The target is an AraC-type arabinose-binding/dimerisation domain-containing protein from Serratia.

Target sequence: MKLHSERLLHAKKHLTPWHQHQQGQVYLLSHGMMMLETAGQQWAMTAGNLGWLPPHCPHQALACGKVIGWILYLPEACCNTLAATPRLTAANALSSALVERIAQFSAPLDMAQQRLVEVLLDEMRSEEAEPLQLPLPQDARLLKIAYGLLNDPANDRQQGEWAAWAGLSPAPLADALCRKPV

Starting minibinder sequence: MTKEEKLELLLKIGERIIEKYDKIIADIKKEIREKGSSPELRERLRSARKERSRLLLAVFNRYKEVLEEN

All structures here are computed, as is every judgment that a substitution strengthens, weakens or preserves binding; nothing is measured.

If Lys50→Gln goes into the binder, is the complex more or less stable? More stable, by prediction. Lys50, on the binder's second helix, only grazes the target's Gln133, and the glutamine makes no lasting contact at all. A positive charge is removed, but the contacts do not explain the gain. This variant becomes the parent sequence.

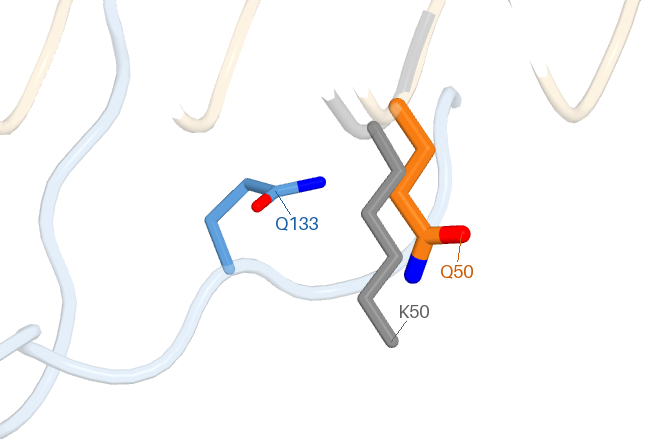
Lys50→Gln beside the target's Gln133, with the old side chain in gray, the new one in orange and target residues in blue. In every panel, a dashed line is a polar contact in that particular model; only those that persist from model to model count as bonds in the text.

Is Leu9→Lys likely to strengthen binding? No, it is predicted to be about neutral. On the first helix, Leu9 lies against the target's Leu150 and Trp162, and lysine keeps only Trp162. Elsewhere, the binder's Arg16 picks up Leu150 while its Arg54 leaves the target's Leu136. Lysine's long hydrocarbon stem may stand in for part of the leucine. The parent sequence keeps Leu9.

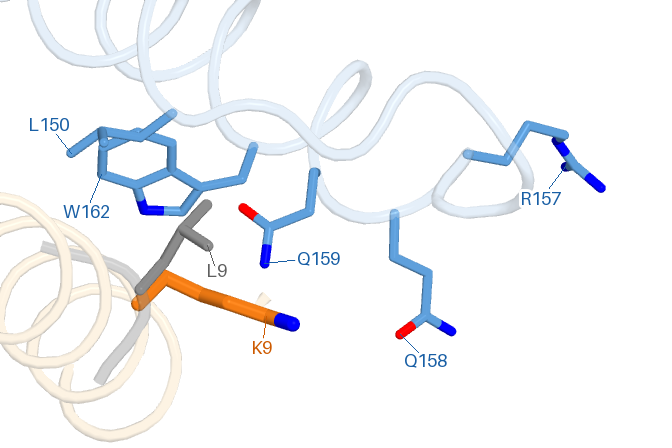
Leu9→Lys with the target's Leu150, Arg157, Gln158, Gln159 and Trp162.

Does Phe60→Tyr make the binder bind the target better? No, predicted binding is far worse. Phe60, on the second helix, sits in a largely nonpolar patch formed by the target's Met33, Met34, Met35, Ala44 and Cys64. With tyrosine, the binder cannot be placed on the target with confidence, so there are no new contacts to interpret. The added hydroxyl may be costly to bury in such surroundings. Phe60 is retained.

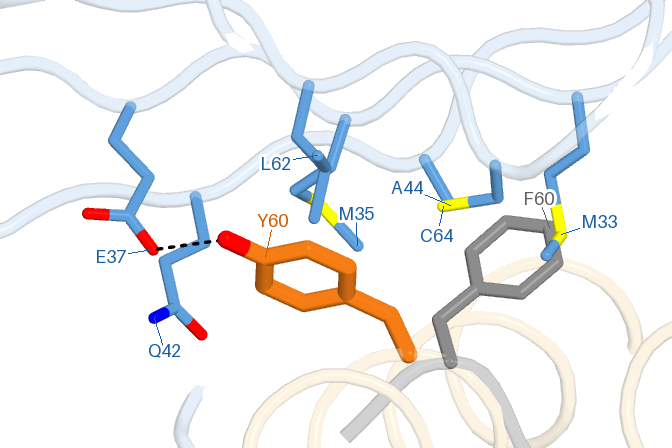
Phe60→Tyr with target residues including Met33, Met35, Ala44 and Cys64.

Would Leu57→His hurt how the binder sticks to the target? Yes, it is predicted to hurt a great deal. Leu57, a turn from Phe60, spans the target's Met35, Gln42, Trp43, Ala44 and Gln133. Histidine holds on to Gln42 alone, adding a hydrogen bond to its backbone. The binder's Arg54 and Tyr63 also lose the target's Leu136 and Lys13, respectively. A new hydrogen bond seems poor payment for so much packing, and Leu57 stays.

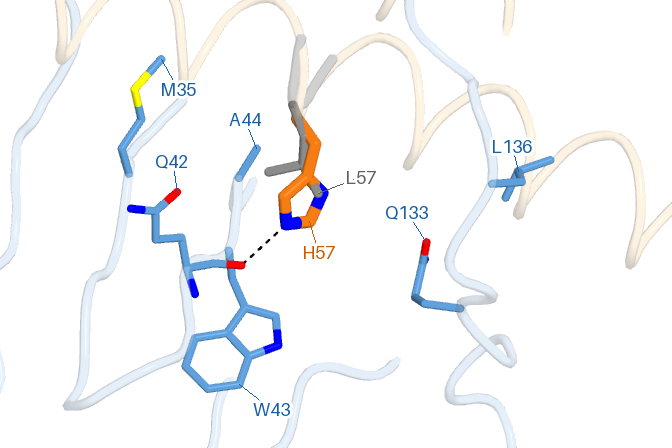
Leu57→His with the target's Met35, Gln42, Trp43, Ala44, Gln133 and Leu136.

With Glu51→Met in the binder, does the complex gain or lose stability? It is predicted to gain. Neither side chain at this second-helix position touches the target steadily, although the binder's nearby Ser53 now rests against the target's Leu132. Methionine removes a negative charge and suits a helix well, so the benefit may be indirect; the contacts leave the cause open. Met51 joins Gln50 in the parent sequence.

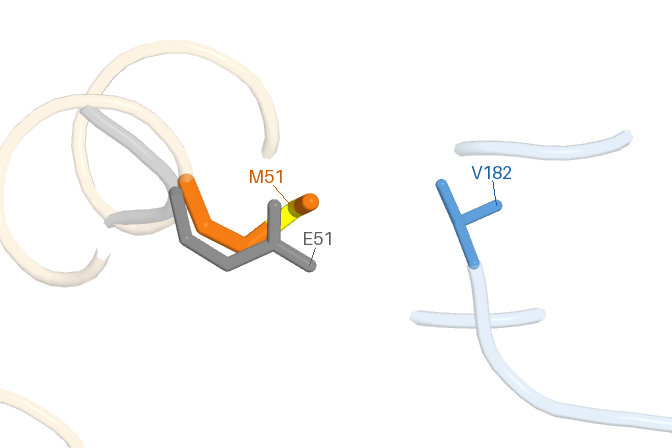
Glu51→Met with the target's Val182.

Is Gly14→Phe likely to tighten binding? No, the prediction is much weaker binding. Gly14, on the first helix, just brushes the target's Met33, whereas phenylalanine presses against both Met33 and Cys64. The second helix's contacts change as well: Leu57 loses the target's Met35, and Lys64 loses its hydrogen bond to the target's Gln60 and its packing on Leu62, which the binder's Tyr63 and Leu67 now touch instead. The ring probably wedges into a space too small for it, disturbing the fit further along. The glycine is kept.

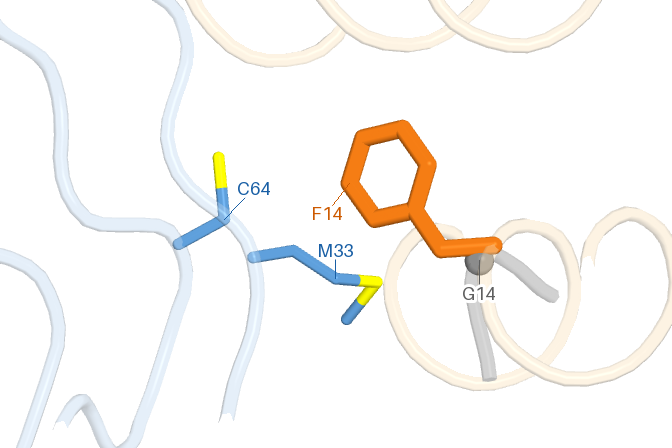
Gly14→Phe with the target's Met33 and Cys64.

Does Phe60→Tyr improve binding now that the parent sequence carries Met51? No, it is again predicted to bind far worse. This time there are contacts to examine: tyrosine keeps the target's Met33, Met35 and Ala44 but loses Met34 and Cys64. The binder's Leu56 slides from the target's Ala44 to Thr46, and its Leu57 and Ser53 let go of Met35 and Leu132, respectively. Fresh packing by the binder's Leu9 and Tyr63 does not make up for this. The hydroxyl finds no hydrogen bond with the target, which suggests that it adds bulk and polarity for no return. The variant is set aside.

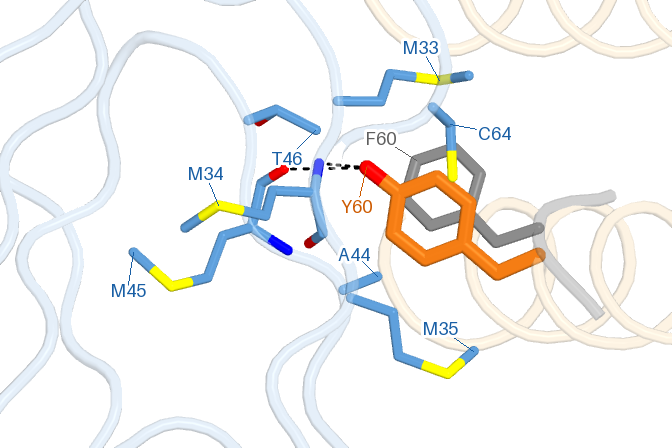
Phe60→Tyr with target residues including Met33, Met34, Met35, Ala44, Thr46 and Cys64.

Would Ser53→Asp harm the binder's hold on the target? Yes, it is expected to. Serine, on the second helix, lies against the target's Leu132; aspartate gives that up and only skims Ala44, while the binder's Glu15 gains contact with the target's Met33. A larger side chain may fit poorly here, and this one also brings a charge close to nonpolar residues. Ser53 remains.

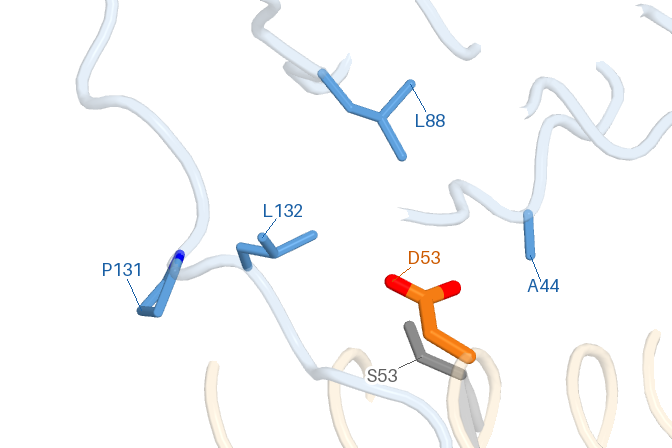
Ser53→Asp with the target's Ala44, Leu88, Pro131 and Leu132.

If the binder takes Asn61→Ile, is the complex more or less stable? Less stable, as modelled. Asn61, on the second helix, packs against the target's Met35 and hydrogen-bonds to Gln42. Isoleucine cannot make that bond and has only glancing contact with Met35, Gln42 and Gln138. Neighboring contacts are reshuffled too, with the binder's Leu56 moving from the target's Ala44 to Thr46 and its Leu57 losing Met35. This position seems to need a polar group to pair with the target's glutamine, and the asparagine stays.

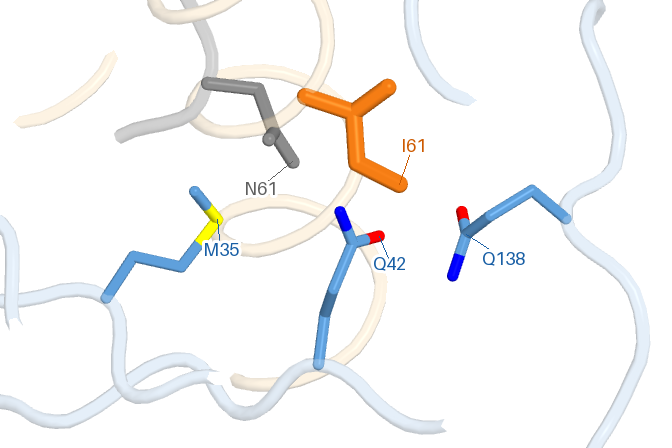
Asn61→Ile with the target's Met35, Gln42 and Gln138.

Is Leu10→Ile likely to strengthen binding? No, it is predicted to weaken it. Both isomers pack against the target's Trp165 from the first helix, so the local contact does not account for the drop. Further away, the binder's Ile17 gains the target's Ala146, but its Leu11 loses Gly65 and its Lys64 loses the hydrogen bond to Gln60. Isoleucine branches closer to the backbone, which may alter how the helix sits. The parent sequence keeps Leu10.

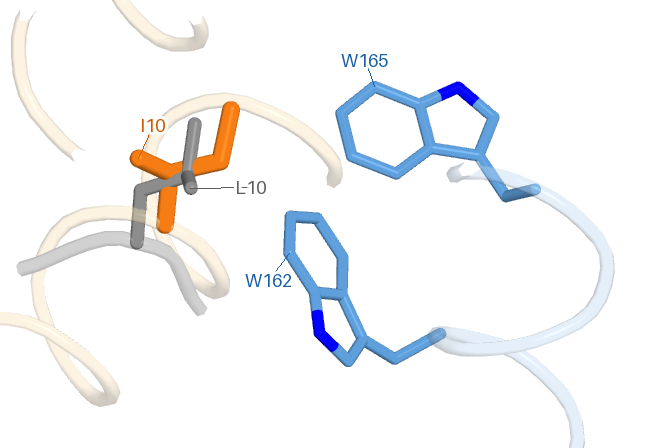
Leu10→Ile with the target's Trp162 and Trp165.

Does Tyr63→Gln make for better binding? No, computed binding falls sharply. Late in the second helix, Tyr63 lies against the target's Lys13 and Cys64. Glutamine keeps Cys64, hydrogen-bonds to its backbone and reaches Leu62, but it gives up Lys13. The binder's Phe60 also gains the target's Leu62, while its Lys64 again loses the bond to Gln60. A broad aromatic ring probably covers the target's lysine and cysteine in a way that a slim amide cannot. Tyr63 is retained.

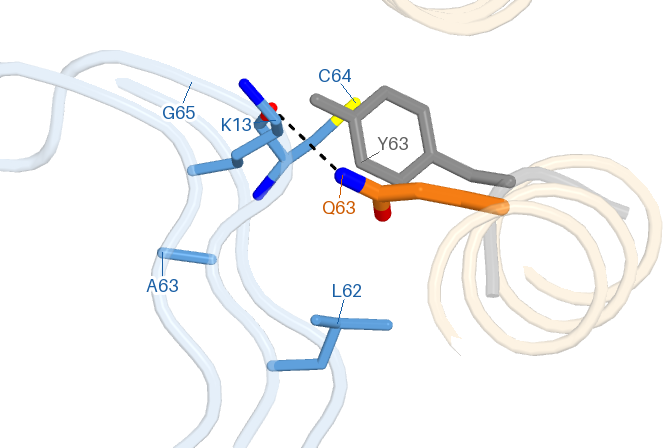
Tyr63→Gln with the target's Lys13, Leu62, Ala63, Cys64 and Gly65.

Would Ser53→Ile hurt the binder's grip? Yes, it is predicted to. Like aspartate, isoleucine loses the target's Leu132, and it makes only faint contact with Ala44 and Pro131, though the binder's Leu9 gains the target's Leu150. Since a charged and a nonpolar replacement both do worse, charge cannot be the whole story. Size is a plausible shared cause, as is serine's better tolerance of a close approach. Ser53 stays.

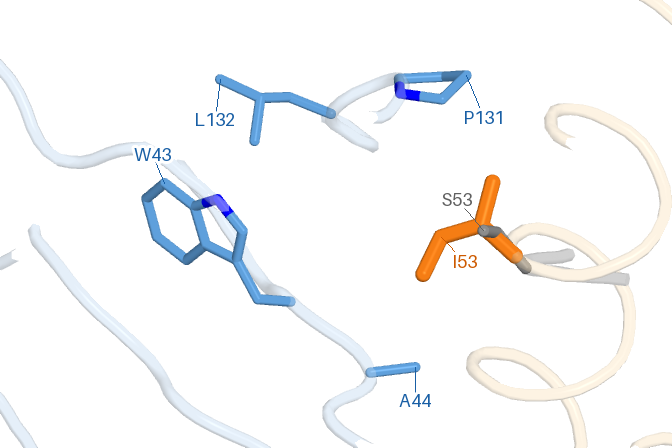
Ser53→Ile with the target's Trp43, Ala44, Pro131 and Leu132.

If Phe60→Met goes in, does the complex become more or less stable? More stable, according to the prediction. Methionine meets the same target residues as phenylalanine: Met33, Met34, Met35, Ala44 and Cys64. The binder's Leu9 gains the target's Leu150, and its Ser53 loses Leu132, so that serine contact is evidently dispensable. With its partners unchanged, methionine's advantage may lie in a flexible, nonpolar chain that settles into the patch more easily than a rigid ring. That would also fit the poor showing of the bulkier, more polar tyrosine. Met60 enters the parent sequence.

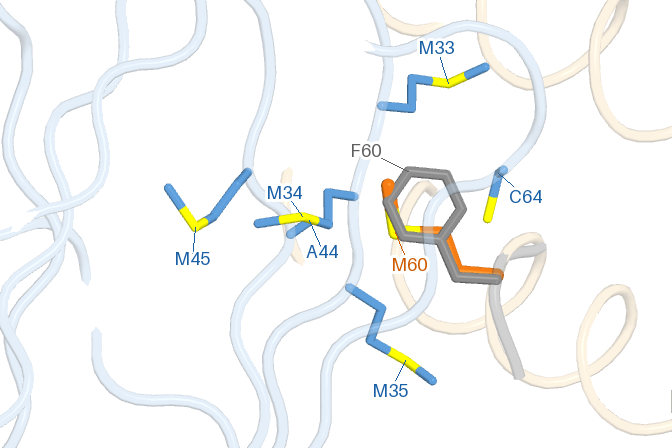
Phe60→Met with the target's Met33, Met34, Met35, Ala44, Met45 and Cys64.

Is Ile13→Val likely to strengthen binding? No, it is expected to be roughly neutral. On the binder's first helix, isoleucine and valine both pack against the target's Ala146, Tyr147 and Leu150. The extra carbon of isoleucine appears to matter little when the shorter side chain reaches the same surface. With nothing gained, Ile13 is kept.

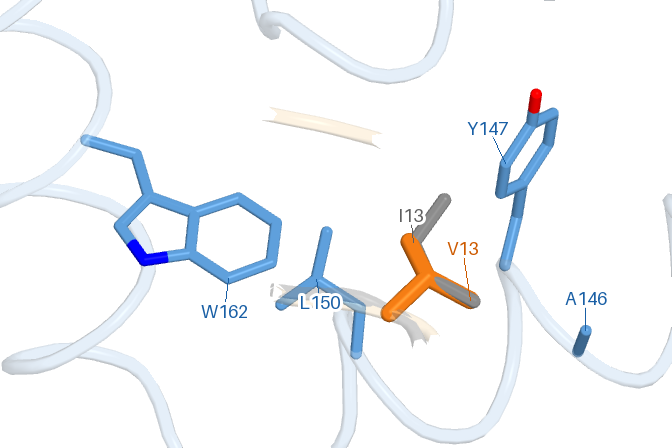
Ile13→Val, with the old binder laid onto the new pose, beside the target's Ala146, Tyr147, Leu150 and Trp162.

Does Ser47→Ala make the binder bind better? No, predicted binding stays about the same. Neither residue at this second-helix position has lasting contact with the target, so removing the hydroxyl presumably costs the interface nothing and offers it nothing. Ser47 remains.

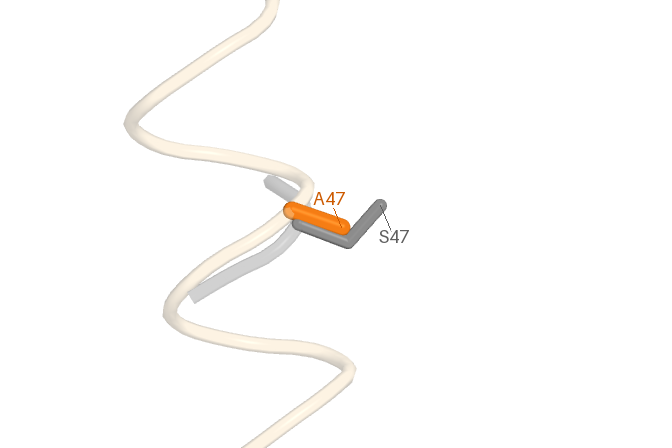
Ser47→Ala, with no target residue close enough to be drawn.

The best design overall carries Lys50→Gln/Glu51→Met/Phe60→Met. It is predicted to bind far better than the starting design, and its interface is modelled with confidence.

Final sequence: MTKEEKLELLLKIGERIIEKYDKIIADIKKEIREKGSSPELRERLRSARQMRSRLLLAVMNRYKEVLEEN

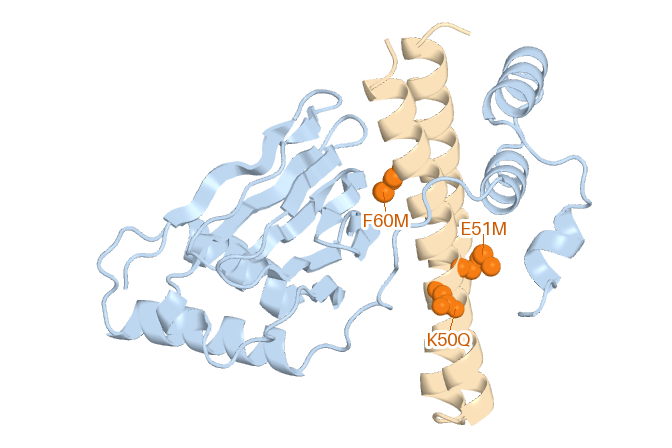
The whole final complex, with the target in pale blue, the binder in pale orange and the side chains that differ from the start as orange spheres.

What, then, does this target want from a binder? The predictions favor nonpolar side chains against the strands bearing its Met33, Met35 and Ala44: leucine at binder position 57, and methionine ahead of phenylalanine at 60. Around these, they favor an aromatic ring at 63 against the target's Lys13 and Cys64, asparagine at 61 to bond with Gln42, and leucine over isoleucine at 10. The binder's Lys64 also looks worth preserving, since it forms a salt bridge with the target's Glu37, and its hydrogen bond to Gln60 disappears in several weaker variants.

A second patch, around the target's Leu142, Ala146 and Leu150, receives the binder's Leu55, Ala58, Ile13 and Leu9, and it tolerates valine at 13 or lysine at 9. Away from steady contact, the predictions favor glutamine at 50 and methionine at 51 over the original charged residues, for reasons the contacts do not reveal. They weigh against added bulk at 14 and 53, a hydroxyl on the ring at 60, and trading the broad packing of Leu57 or Tyr63 for a hydrogen bond to the target's backbone.